# Designing a minibinder against quinol monooxygenase YgiN

The target is quinol monooxygenase YgiN from Glycomyces.

Target sequence: MITVHAYLHALPEHREAYLDGLRALQAATLEHDTGCLAYRFWEALDEPNTFICVEAWADIAALNAHLDAPHHTEIAAHLDPYRAAPADVQVFESTPISL

Starting binder, 86 residues: SREKVRKFKKEFLEFAEKAWKEVFKDDPEAAKLPGPSILFIVIDNGKGIEIDVKVLVLVPVKDEKLKKRFKRELRKEKRRLERKYR

Backbone model:
Amino acid sequence: MITVHAYLHALPEHREAYLDGLRALQAATLEHDTGCLAYRFWEALDEPNTFICVEAWADIAALNAHLDAPHHTEIAAHLDPYRAAPADVQVFESTPISL
Amino acid sequence: SREKVRKFKKEFLEFAEKAWKEVFKDDPEAAKLPGPSILFIVIDNGKGIEIDVKVLVLVPVKDEKLKKRFKRELRKEKRRLERKYR
Repeated sequence: MITVHAYLHALPEHREAYLDGLRALQAATLEHDTGCLAYRFWEALDEPNTFICVEAWADIAALNAHLDAPHHTEIAAHLDPYRAAPADVQVFESTPISL
Repeated sequence: SREKVRKFKKEFLEFAEKAWKEVFKDDPEAAKLPGPSILFIVIDNGKGIEIDVKVLVLVPVKDEKLKKRFKRELRKEKRRLERKYR
């Protein structure tokens, strides 16, 4: 299983446009991307206008197909002028455990 | 330190429920909602007691002033619990 934490930074004056893009990306990902096990964006409590997309993928091939999908590339390009900083993406090979 | 994280999460979630009811008590749109969505990301660096707890939230409320007030209350509690479970 592949886990992704993508930290996304919106300019404060473009927050709502950024959120609209994230909502569109989330909806398109859940609708179209085979092997998506989880995909949801959140806001960091301590960092206003910093969002994290928390993702789970069946394998690396599913993640790579998502990254190459038209909805991903088009929305990412649309969001570029609204970023306060480059995205910080962490990718993990992960195994679920019980606590 | 899994016990400290468990207590941190429990106390934070209990506070968030109370803060939701207090901050949004007069907001009829908020009454239709199940409350905030909260995610914890816990990073253990393998050296013991230094645990990085990131708190992520979704607050599906339109009133920006009340939403900012609610998030401010949550930040205060997060800082309190970080000191308590240091």

All structures and outcomes below are computed predictions, and none has been checked by experiment.

## Round 1: S37→M

Predicted affinity for the S37→M variant goes down sharply from that of the starting design, which serves as the reference until a variant beats it. In the binder's first strand, S37 hydrogen-bonds to target R40 and rests against target W42. Methionine touches both but makes no hydrogen bond. Its extra bulk, the missing hydroxyl, or both may account for the drop.

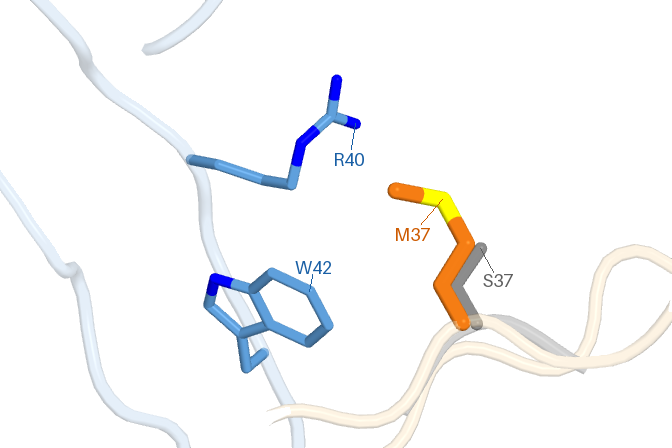
S37→M beside target R40 and W42, with the old side chain in gray, the new one in orange and target residues in blue. Here and below, any dashes link polar atoms that lie close in one sampled model; the text goes by what most predictions agree on, which may be fewer bonds.

## Round 2: L58→H

The L58→H variant is modelled as a far worse binder than the reference. L58, in the loop after the binder's second strand, lies against target R40 and W42. The histidine variant cannot be placed reliably on the target, so its contacts are unknown. A preference for a nonpolar side chain here is plausible, though only an inference.

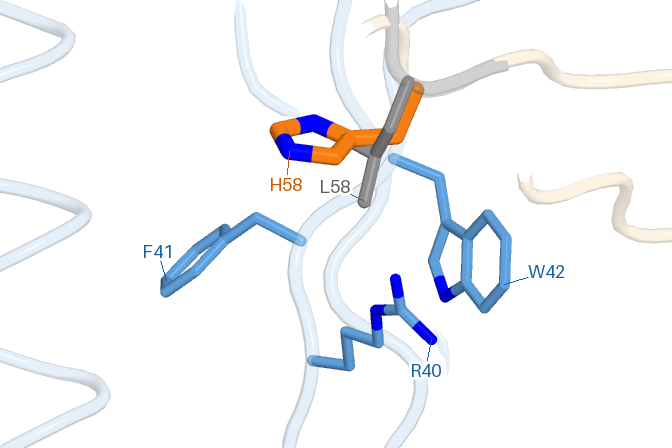
L58→H with target R40, F41 and W42.

## Round 3: S37→L and V57→L

With S37→L and V57→L, the binder is expected to bind much less tightly. In the reference, binder S37 hydrogen-bonds to target R40, and the backbone of binder loop residue V57 pairs with that of target E43. Both substitutions add bulk, and the first removes a hydroxyl. The variant has no trustworthy bound structure, and the loss cannot be assigned to either change.

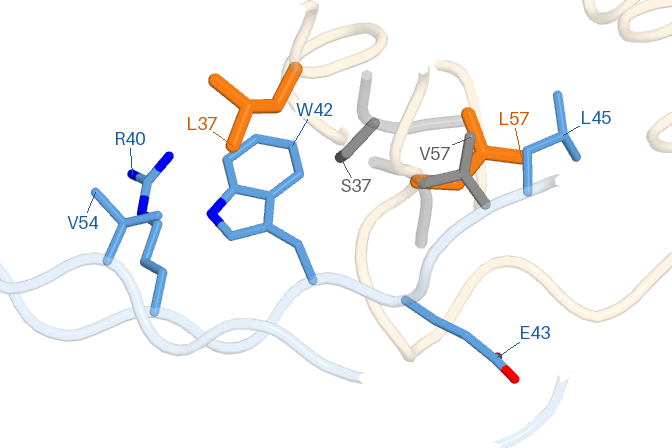
S37→L and V57→L with target R40, W42, E43, L45 and V54.

## Round 4: I38→V and V55→L

Predicted affinity for the I38→V, V55→L variant goes down. Binder position 38, in the first strand, only grazes target W42 with either side chain. The second strand, however, slides along the target: the backbone at binder position 55 pairs with target E43 instead of L45, and binder V53 takes over at target L45.

In this shifted pose binder K54 reaches target W42, but binder S37, L39 and L56 lose their respective contacts with target R40, V54 and A44. Those losses may outweigh the gains.

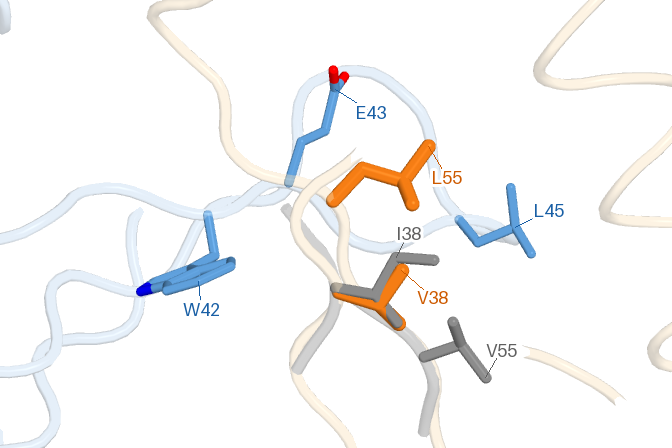
I38→V and V55→L with target W42, E43 and L45, the old binder superimposed on the new pose.

## Round 5: K54→Y

The K54→Y variant is predicted to be a better binder than the reference, and it becomes the new reference. In the binder's second strand, K54 only brushes target Y7, whereas tyrosine lies across target W42, E43, A44 and I52. A broad, flat ring probably suits this largely nonpolar patch of sheet.

The strand pairing moves as in round 4, with binder V53 bonding to the backbone of target L45 and binder V55 to that of target E43. Binder S37 again loses its bond to target R40, and binder L39 leaves target V54. Since a similar shift accompanies a loss in round 4, the ring is the likelier source of the gain.

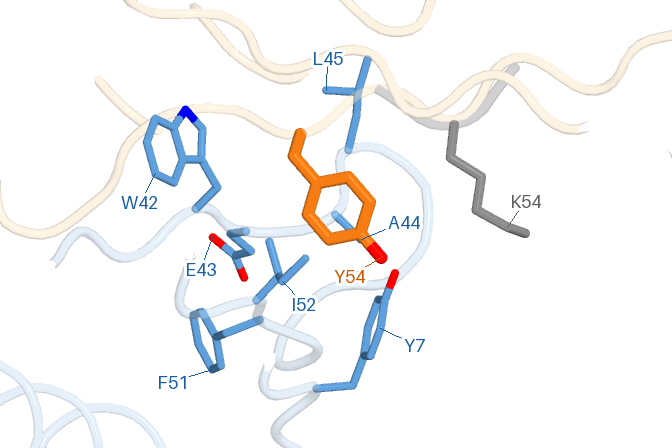
K54→Y with target Y7, W42, E43, A44 and I52, the old binder superimposed on the new pose.

## Round 6: S37→A and K67→L

With S37→A and K67→L, the binder is expected to bind less tightly. Alanine at binder position 37 sits more closely against target W42 than serine does, while position 67, in the binder's third helix, has no lasting contact before or after. Elsewhere, binder L58 comes away from target L19, L22 and F41. That lost nonpolar contact may explain the result, but which substitution causes it is unclear.

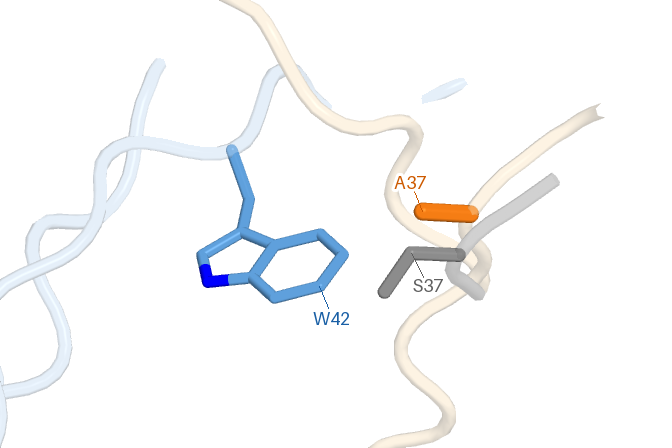
S37→A with target W42.

## Round 7: L56→E and K71→R

Predicted affinity for the L56→E, K71→R variant goes up, and both substitutions join Y54 in the reference. In the binder's second strand, L56 leans on target R40 and W42. Glutamate keeps the tryptophan contact and adds a salt bridge to the arginine. Nearby, binder S37 gains hydrogen bonds to target R40 and W42, with backbone bonding to the latter as well.

In the binder's third helix, R71 keeps the lysine's salt bridge to target E43 and stays near the like charge of target R15, but gives up contact with target L45. The charge pairing of E56 looks the likelier benefit, although this round does not separate the substitutions.

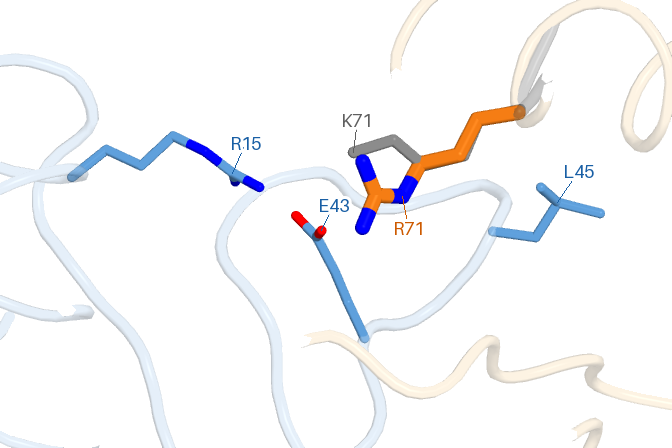
K71→R with target R15, E43 and L45.

## Round 8: I38→M

The I38→M variant is modelled as about as good a binder as the reference, and the substitution is not kept. Like isoleucine, methionine only skims target W42. Binder V55 gains contact with target L45 while binder V57 loses target L19. Position 38 seems peripheral enough to accept another nonpolar residue.

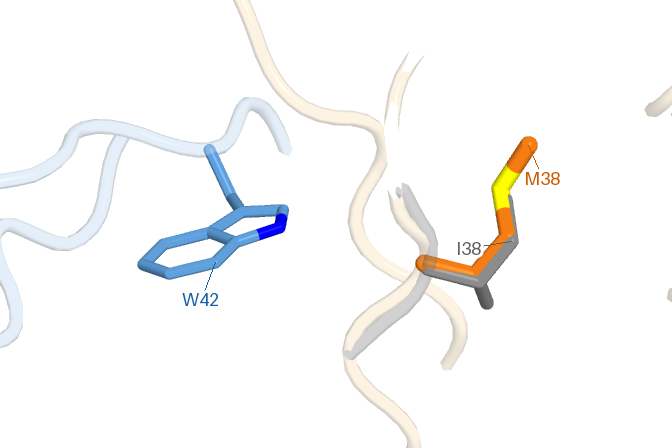
I38→M with target W42.

## Round 9: S37→A and Y54→R

With S37→A and Y54→R, the binder is expected to bind about as tightly, so the reference stands. Alanine trades the serine's hydrogen bonds to target R40 and W42 for simple contact with the tryptophan. Arginine covers target W42, E43, A44 and I52 as tyrosine does, perhaps because its flat guanidinium group can stand in for a ring.

Binder L39 and I41 lose touch with target I52 and Y7, respectively. The serine's bonds appear dispensable in this combination, though opposing effects could be cancelling.

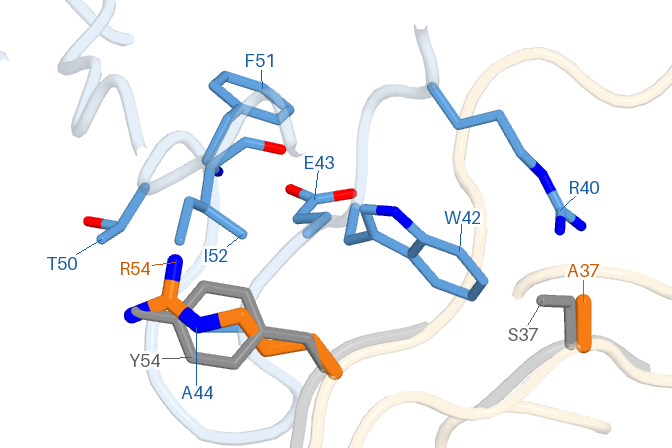
S37→A and Y54→R with target R40, W42, E43, A44 and I52.

## Round 10: Y54→K

Predicted affinity for the Y54→K variant goes down steeply. The restored lysine still reaches target W42, E43, A44 and I52, so the identity of its neighbours does not explain the fall. A thin, flexible chain may cover them less well than the flat groups of tyrosine and arginine.

Binder D52 also approaches the like charge of target D46, and binder S37, L39 and I41 lose contacts. New contacts from binder R71 to target A44 and L45 apparently do not compensate.

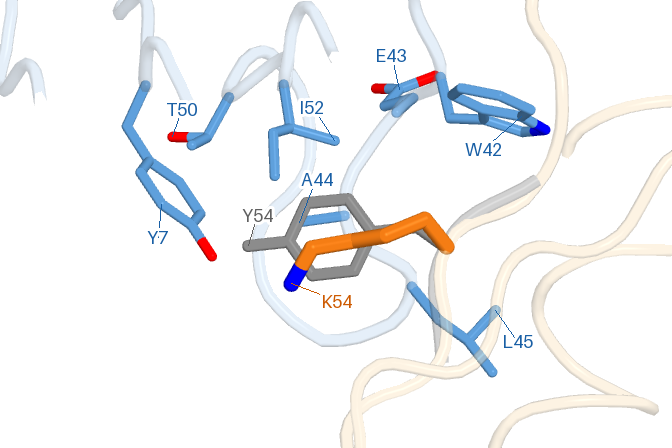
Y54→K with target W42, E43, A44, L45 and I52.

## Round 11: Y54→W and R71→N

The Y54→W, R71→N variant is computed to be roughly as good a binder as the reference, which is retained. Tryptophan keeps the tyrosine's partners and extends to target Y7, T50 and F51. Asparagine loses the salt bridge to target E43, but also removes a positive charge from beside target R15.

Binder V55 gains contact with target L45, while binder L39, I41 and E56 lose some packing. The larger ring may offset the lost salt bridge, or each substitution may be nearly neutral.

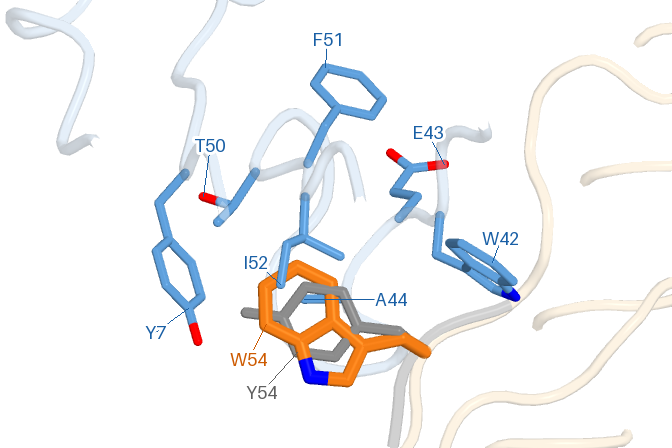
Y54→W with target Y7, W42, E43, A44, T50, F51 and I52.

## Round 12: E56→N

With E56→N, the binder is expected to bind less tightly. Asparagine hydrogen-bonds to the backbone of target F41, but lacks the glutamate's salt bridge to target R40 and its contact with target W42. The binder's first strand also loses contacts. This lone substitution supports a contribution from E56 itself, probably through its charge and reach.

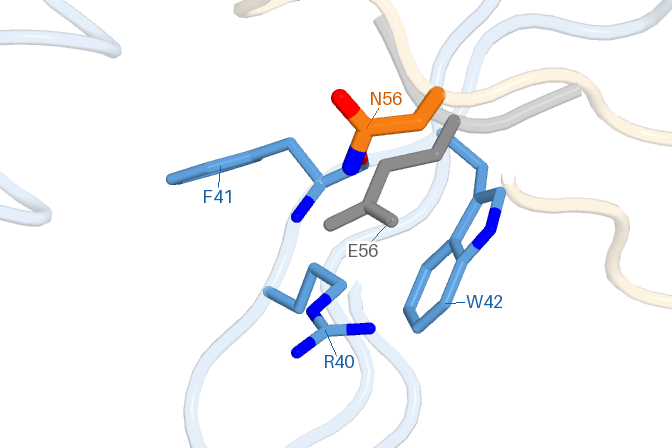
E56→N with target R40, F41 and W42.

## Round 13: I38→F and E56→P

Predicted affinity for the I38→F, E56→P variant goes down. Phenylalanine, like the isoleucine it replaces, stays at the fringe of target W42. Proline rests on that tryptophan but cannot form the salt bridge to target R40, and binder S37 no longer bonds to target W42. The missing charge would fit round 12, and proline generally suits strands poorly, though a cost from F38 cannot be excluded.

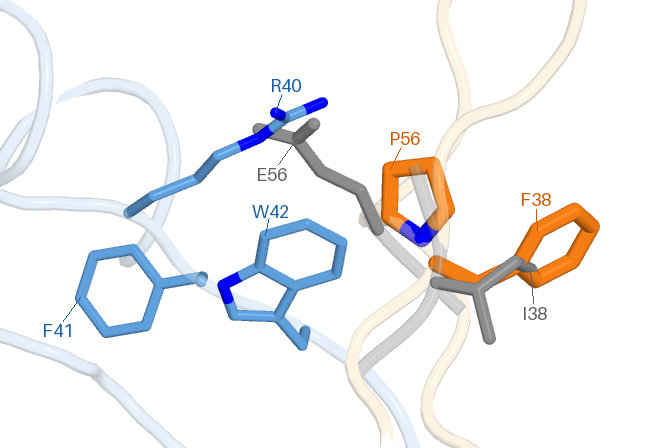
I38→F and E56→P with target R40, F41 and W42.

## Round 14: V53→R and L58→E

The V53→R, L58→E variant is predicted to be a far worse binder than the reference. Binder V53 holds target L45 through both backbone pairing and side-chain contact, whereas arginine finds no stable partner. Binder L58 nestles among target L22, R23, Q26 and F41, and glutamate replaces all this with a salt bridge to R23.

Nonpolar contact is thus lost at both ends of the paired segment, and the new charge pair seems unable to make up for it. Either substitution could dominate.

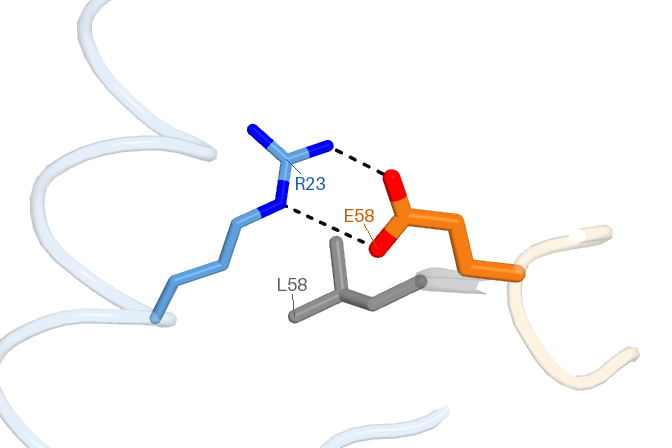
L58→E with target R23, the old binder superimposed on the new pose.

## Round 15: V57→H

With V57→H, the binder is expected to bind far less tightly. Binder V57 is tucked among target L19, F41, W42, E43 and F51, its backbone bonded to that of F41. Histidine hydrogen-bonds to target R15 and E43 and still touches L19, but loses the aromatic neighbours and the backbone pairing. Binder L58 also leaves target L22. The site appears to favor a compact nonpolar residue over added polar bonds.

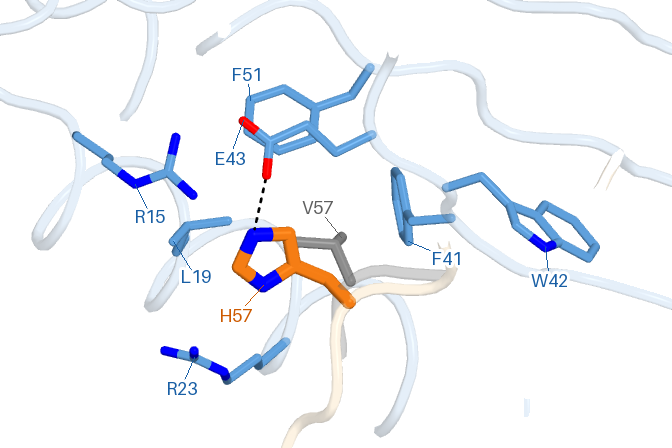
V57→H with target R15, L19, F41, W42, E43 and F51.

## Round 16: L74→E

Predicted affinity for the L74→E variant goes down by a wide margin. In the binder's third helix, L74 is among the residues surrounding target L45. Glutamate still touches that leucine, but setting a carboxylate against a hydrocarbon probably means shedding water with no polar partner in return. Binder S37 also loses its hydrogen bonds to target W42, and binder L39 parts from target I52.

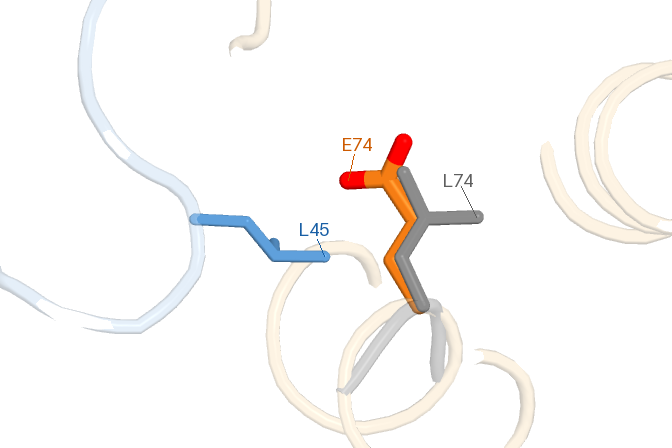
L74→E with target L45.

## Round 17: V53→W

The V53→W variant is modelled as a much worse binder than the reference. Tryptophan preserves both the backbone pairing and the side-chain contact with target L45. However, F12 in the binder's first helix loses that leucine, and binder S37 and L39 lose contacts, while binder R71 gains a bond to the backbone of target A44. The large ring may crowd the space around target L45, suggesting that size matters here as well as nonpolar character.

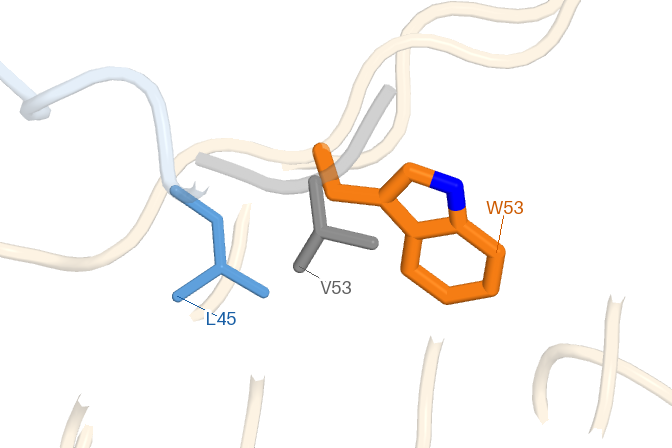
V53→W with target L45.

## Round 18: L39→D

With L39→D, the binder is expected to bind less tightly. In the binder's first strand, L39 spans target W42 and I52, while aspartate reaches only W42. Binder S37 stops hydrogen-bonding to target W42, and binder I41 leaves target Y7. A short, charged side chain is probably a poor match for this nonpolar surface.

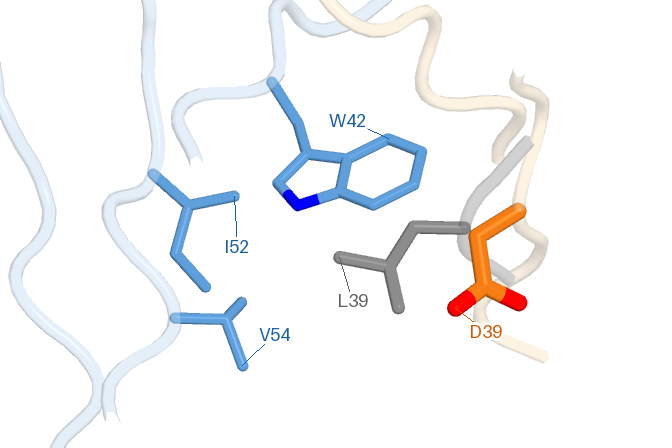
L39→D with target W42, I52 and V54.

## The resulting design

The best design overall is the reference from round 7, carrying K54→Y, L56→E and K71→R. It is predicted to bind far better than the starting design, and its interface is modelled with confidence.

Final sequence: SREKVRKFKKEFLEFAEKAWKEVFKDDPEAAKLPGPSILFIVIDNGKGIEIDVYVEVLVPVKDEKLKKRFRRELRKEKRRLERKYR

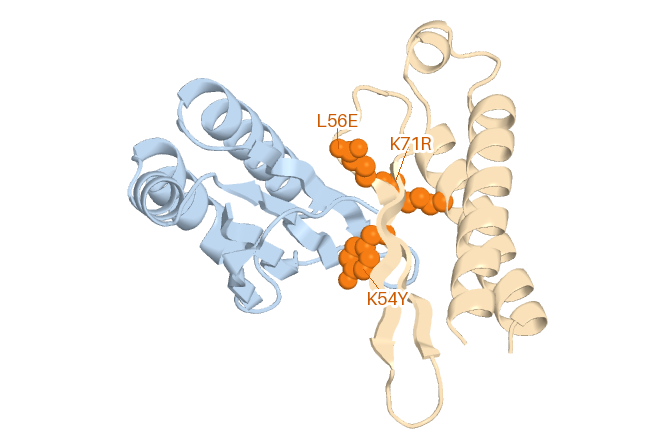
The whole final complex, with the target in pale blue, the binder in pale orange and side chains that differ from the start as orange spheres.

## What this target wants from a binder

The predictions favor a strand that pairs with the edge of the target's sheet, with the backbones of binder V53, V55 and V57 bonded to target L45, E43 and F41, respectively. At binder position 54 they favor a broad, flat side chain over target W42, A44 and I52. Tyrosine has the clearest support, since tryptophan and arginine match it in variants that carry another substitution. At binder position 56, glutamate facing target R40 is preferred.

Nonpolar residues appear to secure the rest. Binder V53 and L74, together with F12, surround target L45. Binder V57 and L58 fit between the target's sheet and helix, and binder L39 covers target W42 and I52. A small residue seems best at binder position 37, while position 38 tolerates methionine. The separate value of binder R71 is unresolved.

The predictions disfavor added bulk at binder positions 37, 53 and 57, lysine at 54, histidine at 58, and acidic residues at 39 and 74. They also argue against gaining a hydrogen bond or salt bridge at the expense of nonpolar contact and backbone pairing.